Reshaping a minibinder against a bacterial mitomycin resistance protein

The starting design is a 63-residue minibinder that lays two helices against its target, a bacterial mitomycin resistance protein. Every complex described here is a computed model, and every binding outcome is predicted from those models rather than measured.

Target sequence: MNPAKVRRDRLEALTDLPNIGPSMAGDLRLLGLRHPRELAGQDAFKLYRRLCELTGCRQDPCVLDTLLSVVDFADGGDAKPWWHYTEQRKARWPSL

Starting design: MSLDEEREELLEILDEFKFELMSFIERMDGLSEEEKEMLFEAIWDVHDEMEDAIDRIFERLQQ

Predicted structure:
Amino acid sequence: MNPAKVRRDRLEALTDLPNIGPSMAGDLRLLGLRHPRELAGQDAFKLYRRLCELTGCRQDPCVLDTLLSVVDFADGGDAKPWWHYTEQRKARWPSL
Amino acid sequence: MSLDEEREELLEILDEFKFELMSFIERMDGLSEEEKEMLFEAIWDVHDEMEDAIDRIFERLQQ
């Protein structure tokens, strides 16, 4: 969902999370995550690596930015566009 | 294919198109961070308008 439209009191489907559309919701279900509350306390980089393993493909680094955004939101942070996490991701994982 | 399945497929195509466009723009070296953000905001606006149109059409078809 567009982060500007996200409602913390209306989290029922994975697509209610910031930056999550149908395709990324499928990836979250592949990781065994079925409800928005299950993103709380997750490690975004571990989720990214696991997704690469399960799909057999290197995922675009913007997928990690998306995972950083939804974990931060589920941990109580604001709903932000995924590209607000790109600088942090490049600094922490520069070889991605 | 049912109307629900067709609606889901359209929304999935739209989402995949948005992702591919944004990820390509993010990797561009010829754009400043500000220029990339301007394109990302515009792409979100277009996506939301298309999603709203698809949803309105399918809601009418299900009445």

On the binder's first helix, Asp15 meets target Gly21, Pro22 and the Ser23 backbone, while Phe19, Met22 and Glu26 span the target surface around Cys62 and Trp82. On the second helix, Glu37, Phe40 and Trp44 gather around target Trp83, and Trp44 also reaches the target's N-terminus. Each mutant is made from, and compared with, the best design so far, called the template.

1. What does L11A+S23V+F40E do? Binder Leu11 grazes target Pro22, binder Ser23 brushes target Asp60 and Cys62, and Phe40 rests on target Trp82 and Trp83.

Prediction: Predicted affinity falls. Val23 sits against Cys62, and Glu40 hydrogen-bonds to Trp83 but leaves Trp82. Elsewhere, binder Asp15 loses its hydrogen bond and Glu26 its salt bridge. A carboxylate may suit the tryptophans poorly, though no change is isolated.

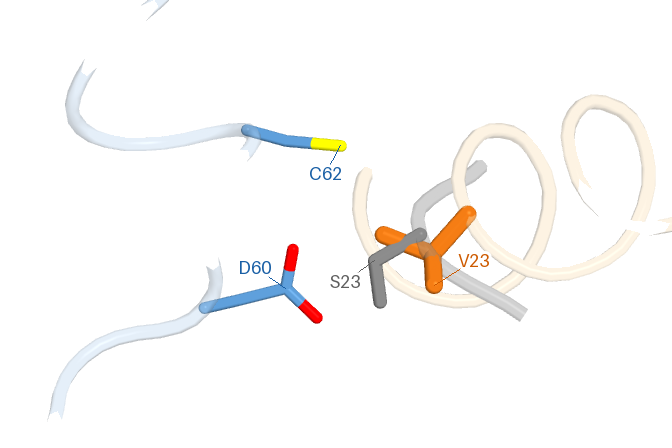
S23V beside target Asp60 and Cys62, with the old side chain gray, the new one orange and target residues blue. The close-ups each come from a single predicted structure, whose polar contacts are dashed; the text counts only contacts that most of the models share.

2. How does E16M+E41W+D48N fare? Glu16 and Glu41 only skim target Ser23 and Trp83, respectively, while Asp48 hydrogen-bonds to target Asn2.

Prediction: The mutant falls in predicted affinity. Trp41 lies against target Pro81 and Trp83, but Met16 adds no contact, Asn48 loses the hydrogen bond, and binder Trp44 leaves target Met1. Losses at the target's N-terminus may outweigh the new packing.

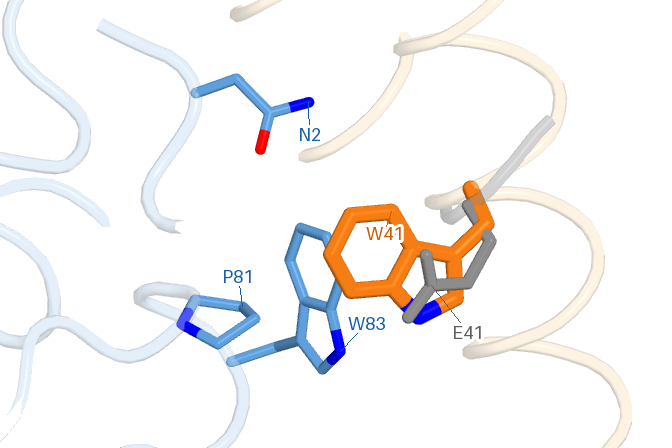
E41W with target Asn2, Pro81 and Trp83.

3. What follows from E12D+F19V+E26G? Glu12 grazes target Pro22, and Phe19 covers target Asp60, Cys62 and Val63. Glu26 contacts target Cys62, Trp82 and Thr86 and forms a salt bridge with Lys90.

Prediction: Predicted affinity holds about level, and the template stays. Asp12 still grazes Pro22, while Val19 and Gly26 make no lasting contact. The contacts do not explain why these losses cost so little.

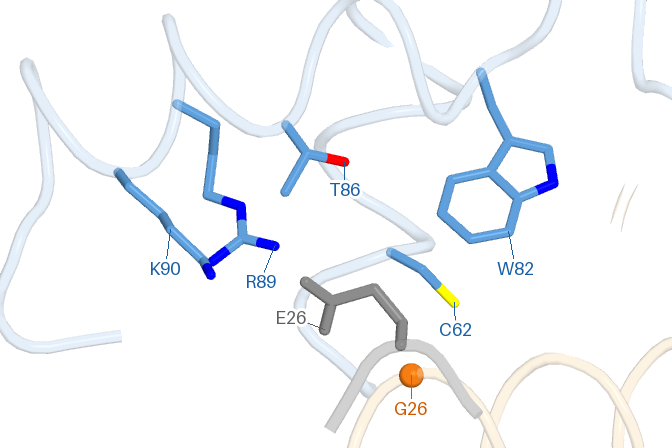
E26G with target Cys62, Trp82, Thr86 and Lys90.

4. Does D52E matter, given that Asp52 only just reaches target Lys5?

Prediction: There is little change in predicted affinity, and the mutant is set aside. The longer Glu52 forms a salt bridge with Lys5, but competition from water may leave that pair worth little.

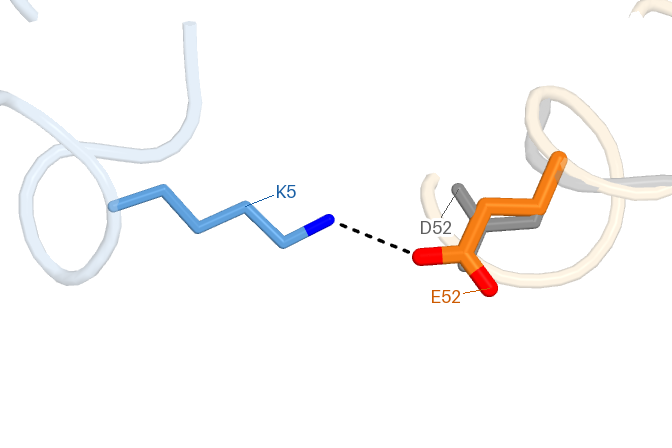
D52E with target Lys5.

5. What happens with E12I, where Glu12 makes only glancing contact with target Pro22?

Prediction: Predicted affinity rises, and this mutant becomes the template. Ile12 settles against Pro22, and binder Ser23 now packs against target Cys62. Proline's nonpolar ring probably suits a branched hydrocarbon better than a carboxylate.

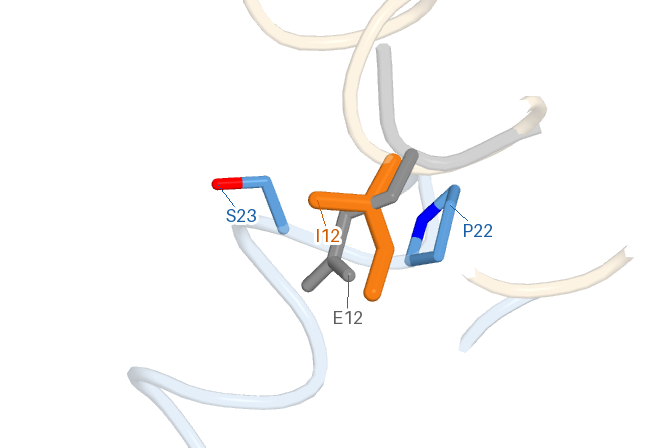
E12I with target Pro22 and Ser23.

6. What is the effect of E41L+W44F? Glu41 brushes target Trp83, while Trp44 spans target Met1, Asn2, Pro3, Asn19 and Trp83.

Prediction: Predicted affinity is about the same, so the template stands. Leu41 packs against Trp83, and binder Glu37 gains a hydrogen bond to it. However, Phe44 misses Met1 and Asn19, and binder Asp48 loses a salt bridge to target Lys5. Gains and losses may cancel.

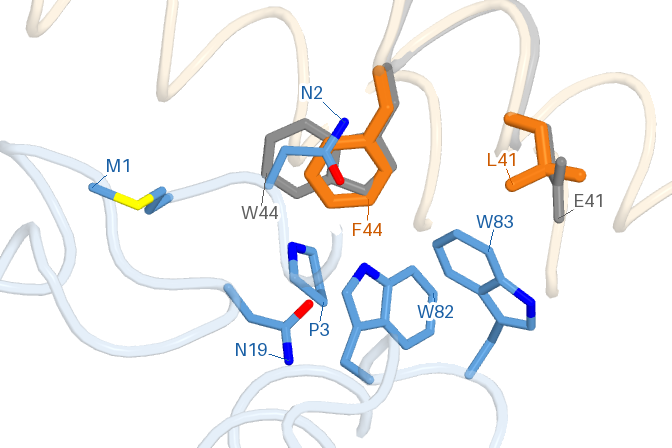
E41L+W44F with target Met1, Asn2, Pro3, Asn19 and Trp83.

7. How about E41L+R56E? Glu41 lightly touches target Trp83, and Arg56 has no consistent partner on the target.

Prediction: This pair raises predicted affinity and is carried forward. Leu41 rests on Trp83, and binder Glu37 gains hydrogen bonds to target Trp83 and His84. Nonpolar cover for the indole ring is a plausible cause, but Glu56, though out of contact, could contribute through charge.

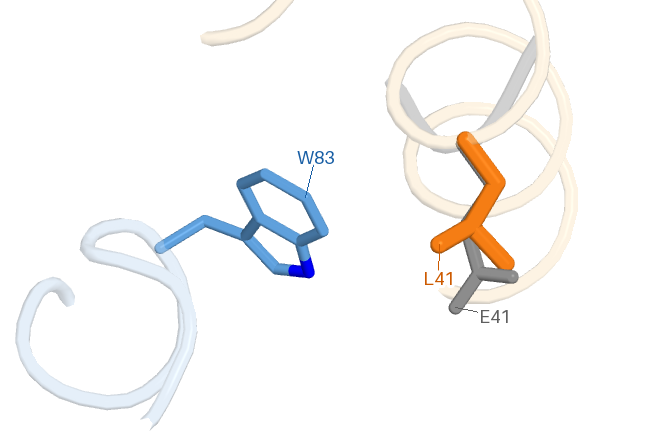
E41L with target Trp83.

8. What does E26N do alone? Glu26 lies against target Cys62, Trp82 and Thr86 and pairs with Lys90.

Prediction: Predicted affinity falls. Asn26 keeps only Trp82, binder Glu16 releases target Ser23, and binder Met22 leaves target Trp83. This wider loosening may matter more than the salt bridge, since mutant 3 tolerates glycine here alongside other changes.

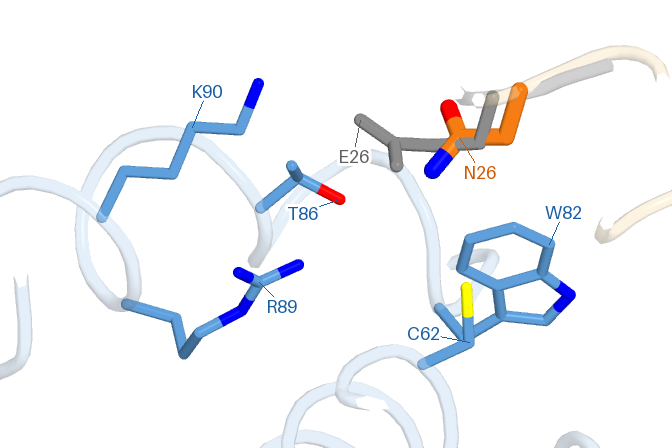
E26N with target Cys62, Trp82, Thr86 and Lys90.

9. Where does E9K+E26N+W44F lead? Glu9 has no regular target contact, Glu26 has the partners just described, and Trp44 touches target Asn2, Pro3, Asn19 and Trp83.

Prediction: It leads to a fall in predicted affinity. Lys9 finds no partner, the losses of mutant 8 recur, and Phe44 gives up Asn19. New contacts, including a hydrogen bond from binder Ser23 to target Asp60, apparently do not compensate.

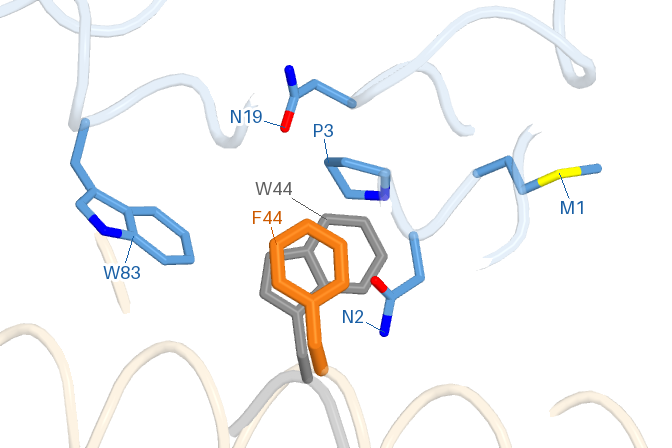
W44F with target Asn2, Pro3, Asn19 and Trp83.

10. How does M22Q+E26N compare? Met22 lies across target Trp82 and Trp83, near Glu26 and its target partners Cys62, Trp82, Thr86 and Lys90.

Prediction: Predicted affinity falls below the template's. Gln22 hydrogen-bonds to Trp82 but leaves Trp83, and Asn26 touches only Trp82. Binder Glu16 and Glu37 lose hydrogen bonds to target Ser23 and His84, respectively, so the new bond seems insufficient.

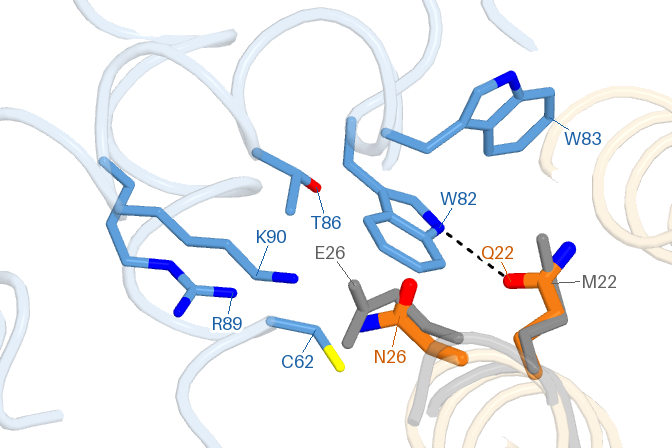
M22Q+E26N with target Cys62, Trp82, Trp83, Thr86 and Lys90.

11. What comes of E37D+W44F? Glu37 hydrogen-bonds to target Trp83 and His84, and Trp44 contacts target Asn2, Pro3, Asn19 and Trp83.

Prediction: Predicted affinity falls sharply. Asp37 keeps the bond to Trp83 but not His84, and Phe44 loses Asn19, although binder Ser23 gains a bond to target Asp60. Because mutant 6 tolerates Phe44, the shorter acid is a likely contributor, but it is not tested alone.

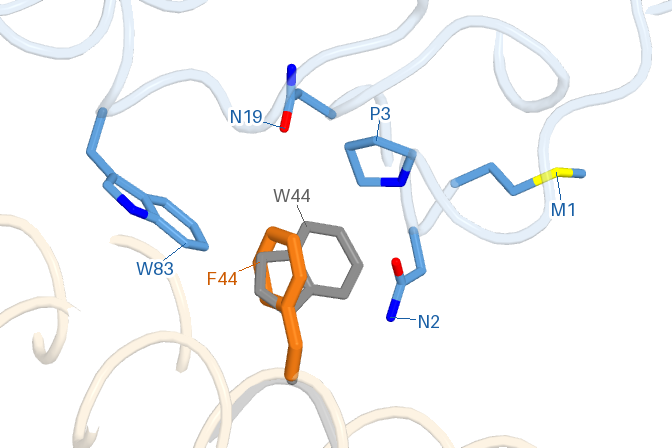
W44F with target Met1, Asn2, Pro3, Asn19 and Trp83.

12. What does M22Q+E26N+F40K do? Met22 touches target Trp82 and Trp83, Glu26 meets target Cys62, Trp82, Thr86 and Lys90, and Phe40 leans on target Trp83.

Prediction: Predicted affinity rises, and all three changes enter the template. Gln22 contacts both tryptophans and hydrogen-bonds to Trp82, Asn26 touches Trp82 and bonds to Thr86, and Lys40 lies on Trp83. Binder Phe19 trades target Asp60 for Trp82. Only F40K separates this from mutant 10, so lysine makes the difference in this background, perhaps because its long chain and positive charge suit an electron-rich indole.

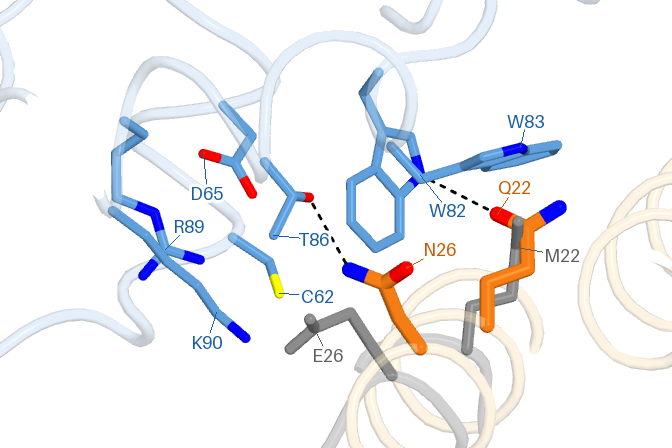
M22Q+E26N with target Cys62, Asp65, Trp82, Trp83 and Thr86.

13. What is the effect of E16L, given that Glu16 both touches and hydrogen-bonds to target Ser23?

Prediction: Predicted affinity hardly moves, and Glu16 stays. Leu16 keeps the packing without the hydrogen bond, suggesting that this bond adds little.

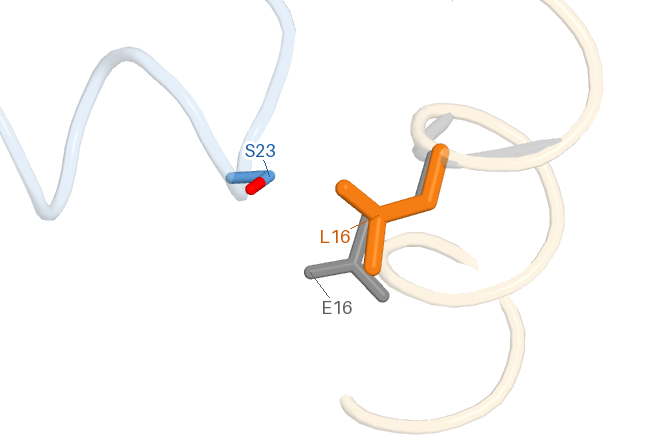
E16L with target Ser23.

14. How does R27M fare, where Arg27 forms a salt bridge with target Asp60?

Prediction: With predicted affinity roughly unchanged, Arg27 is retained. Met27 rests against target Lys90 instead, so either the bridge is worth little or the new packing may replace it.

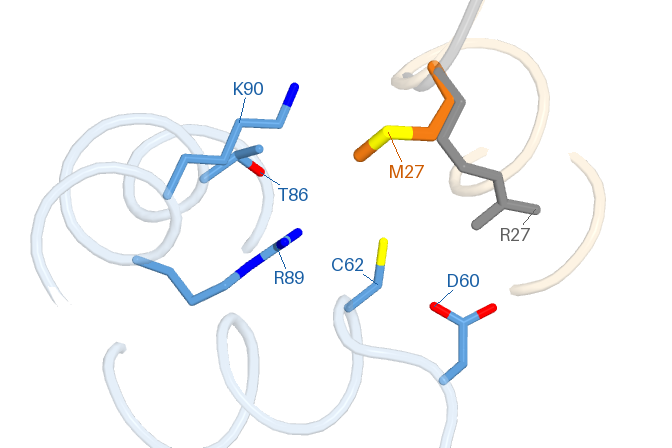
R27M with target Asp60, Cys62 and Lys90.

15. What follows from F19Y+N26D+E37R? Phe19 contacts target Cys62, Val63 and Trp82, Asn26 meets target Trp82 and Thr86, and Glu37 bonds to target Trp83 and His84.

Prediction: A steep fall in predicted affinity follows. The binder cannot be placed reliably, so there are no contacts to interpret. Arginine cannot accept hydrogen bonds as glutamate does, but any of the changes could be responsible.

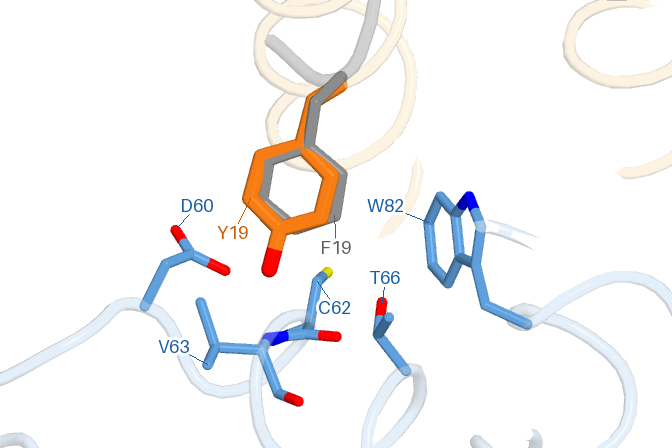
F19Y with target Asp60, Cys62, Val63, Thr66 and Trp82.

16. What happens with N26Y+E37Y? Asn26 touches target Trp82 and hydrogen-bonds to Thr86, while Glu37 bonds to target Trp83 and His84.

Prediction: Predicted affinity falls a long way. Tyr26 lies against Trp82 and Thr86, and Tyr37 touches Trp83 and bonds to His84. The hydrogen bonds to Thr86 and Trp83 disappear, and binder Ser23 leaves target Cys62. Bulky rings may substitute poorly for these smaller polar groups.

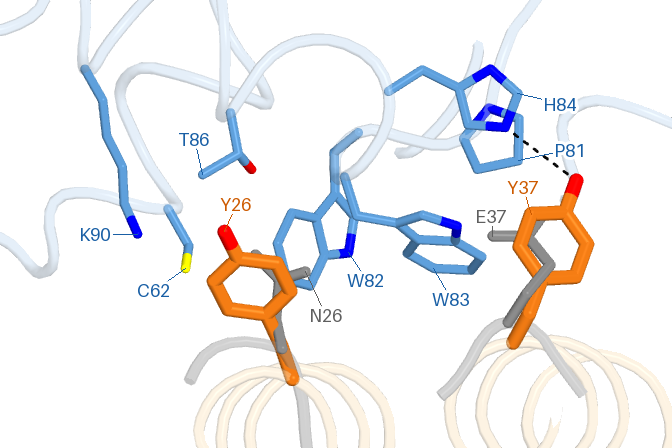
N26Y+E37Y with target Trp82, Trp83, His84 and Thr86.

17. How does Q22G+E37I+W44I compare? Gln22 engages target Trp82 and Trp83, Glu37 holds target Trp83 and His84, and Trp44 covers target Met1, Asn2, Pro3, Asn19 and Trp83.

Prediction: The fall in predicted affinity is large. The binder adopts a different pose, in which none of the new residues keeps contact with the target. Removing several partners of Trp83 together probably unseats it.

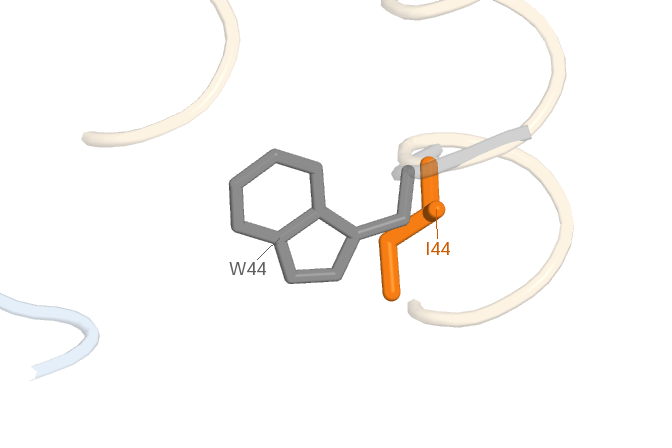
W44I, with the old binder laid onto the new pose and no target residue near enough to draw.

The best design overall is mutant 12, which carries E12I+M22Q+E26N+F40K+E41L+R56E. Its predicted affinity is far above that of the starting design, and its interface is modelled with confidence.

Final design: MSLDEEREELLIILDEFKFELQSFINRMDGLSEEEKEMLKLAIWDVHDEMEDAIDEIFERLQQ

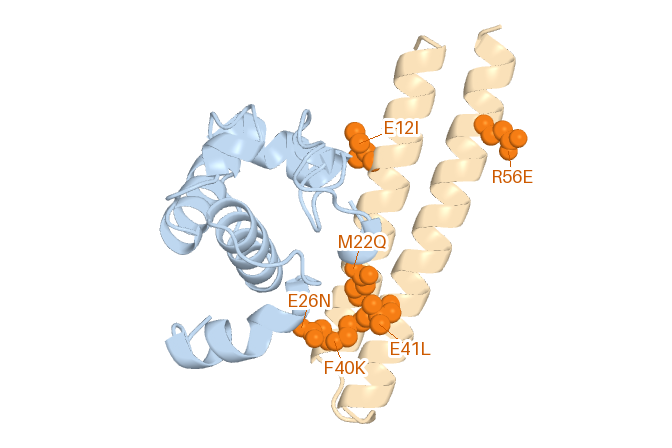
The final complex, with the target pale blue, the binder pale orange and side chains that differ from the start as orange spheres.

The predictions favor a binder built around target Trp82 and Trp83. On the second helix, that means glutamate at 37 to reach target Trp83 and His84, lysine at 40 and leucine at 41 against Trp83, and probably tryptophan at 44 to extend to the target's N-terminus. On the first helix, they favor isoleucine at 12 against target Pro22. Gln22 and Asn26 supply hydrogen bonds to target Trp82 and Thr86, but are favored only together with Lys40.

Single changes to polar contacts at binder positions 16, 27 and 52 make little predicted difference. The main thing to avoid is replacing Glu37: every mutant that does so falls far in predicted affinity, although each also carries other changes.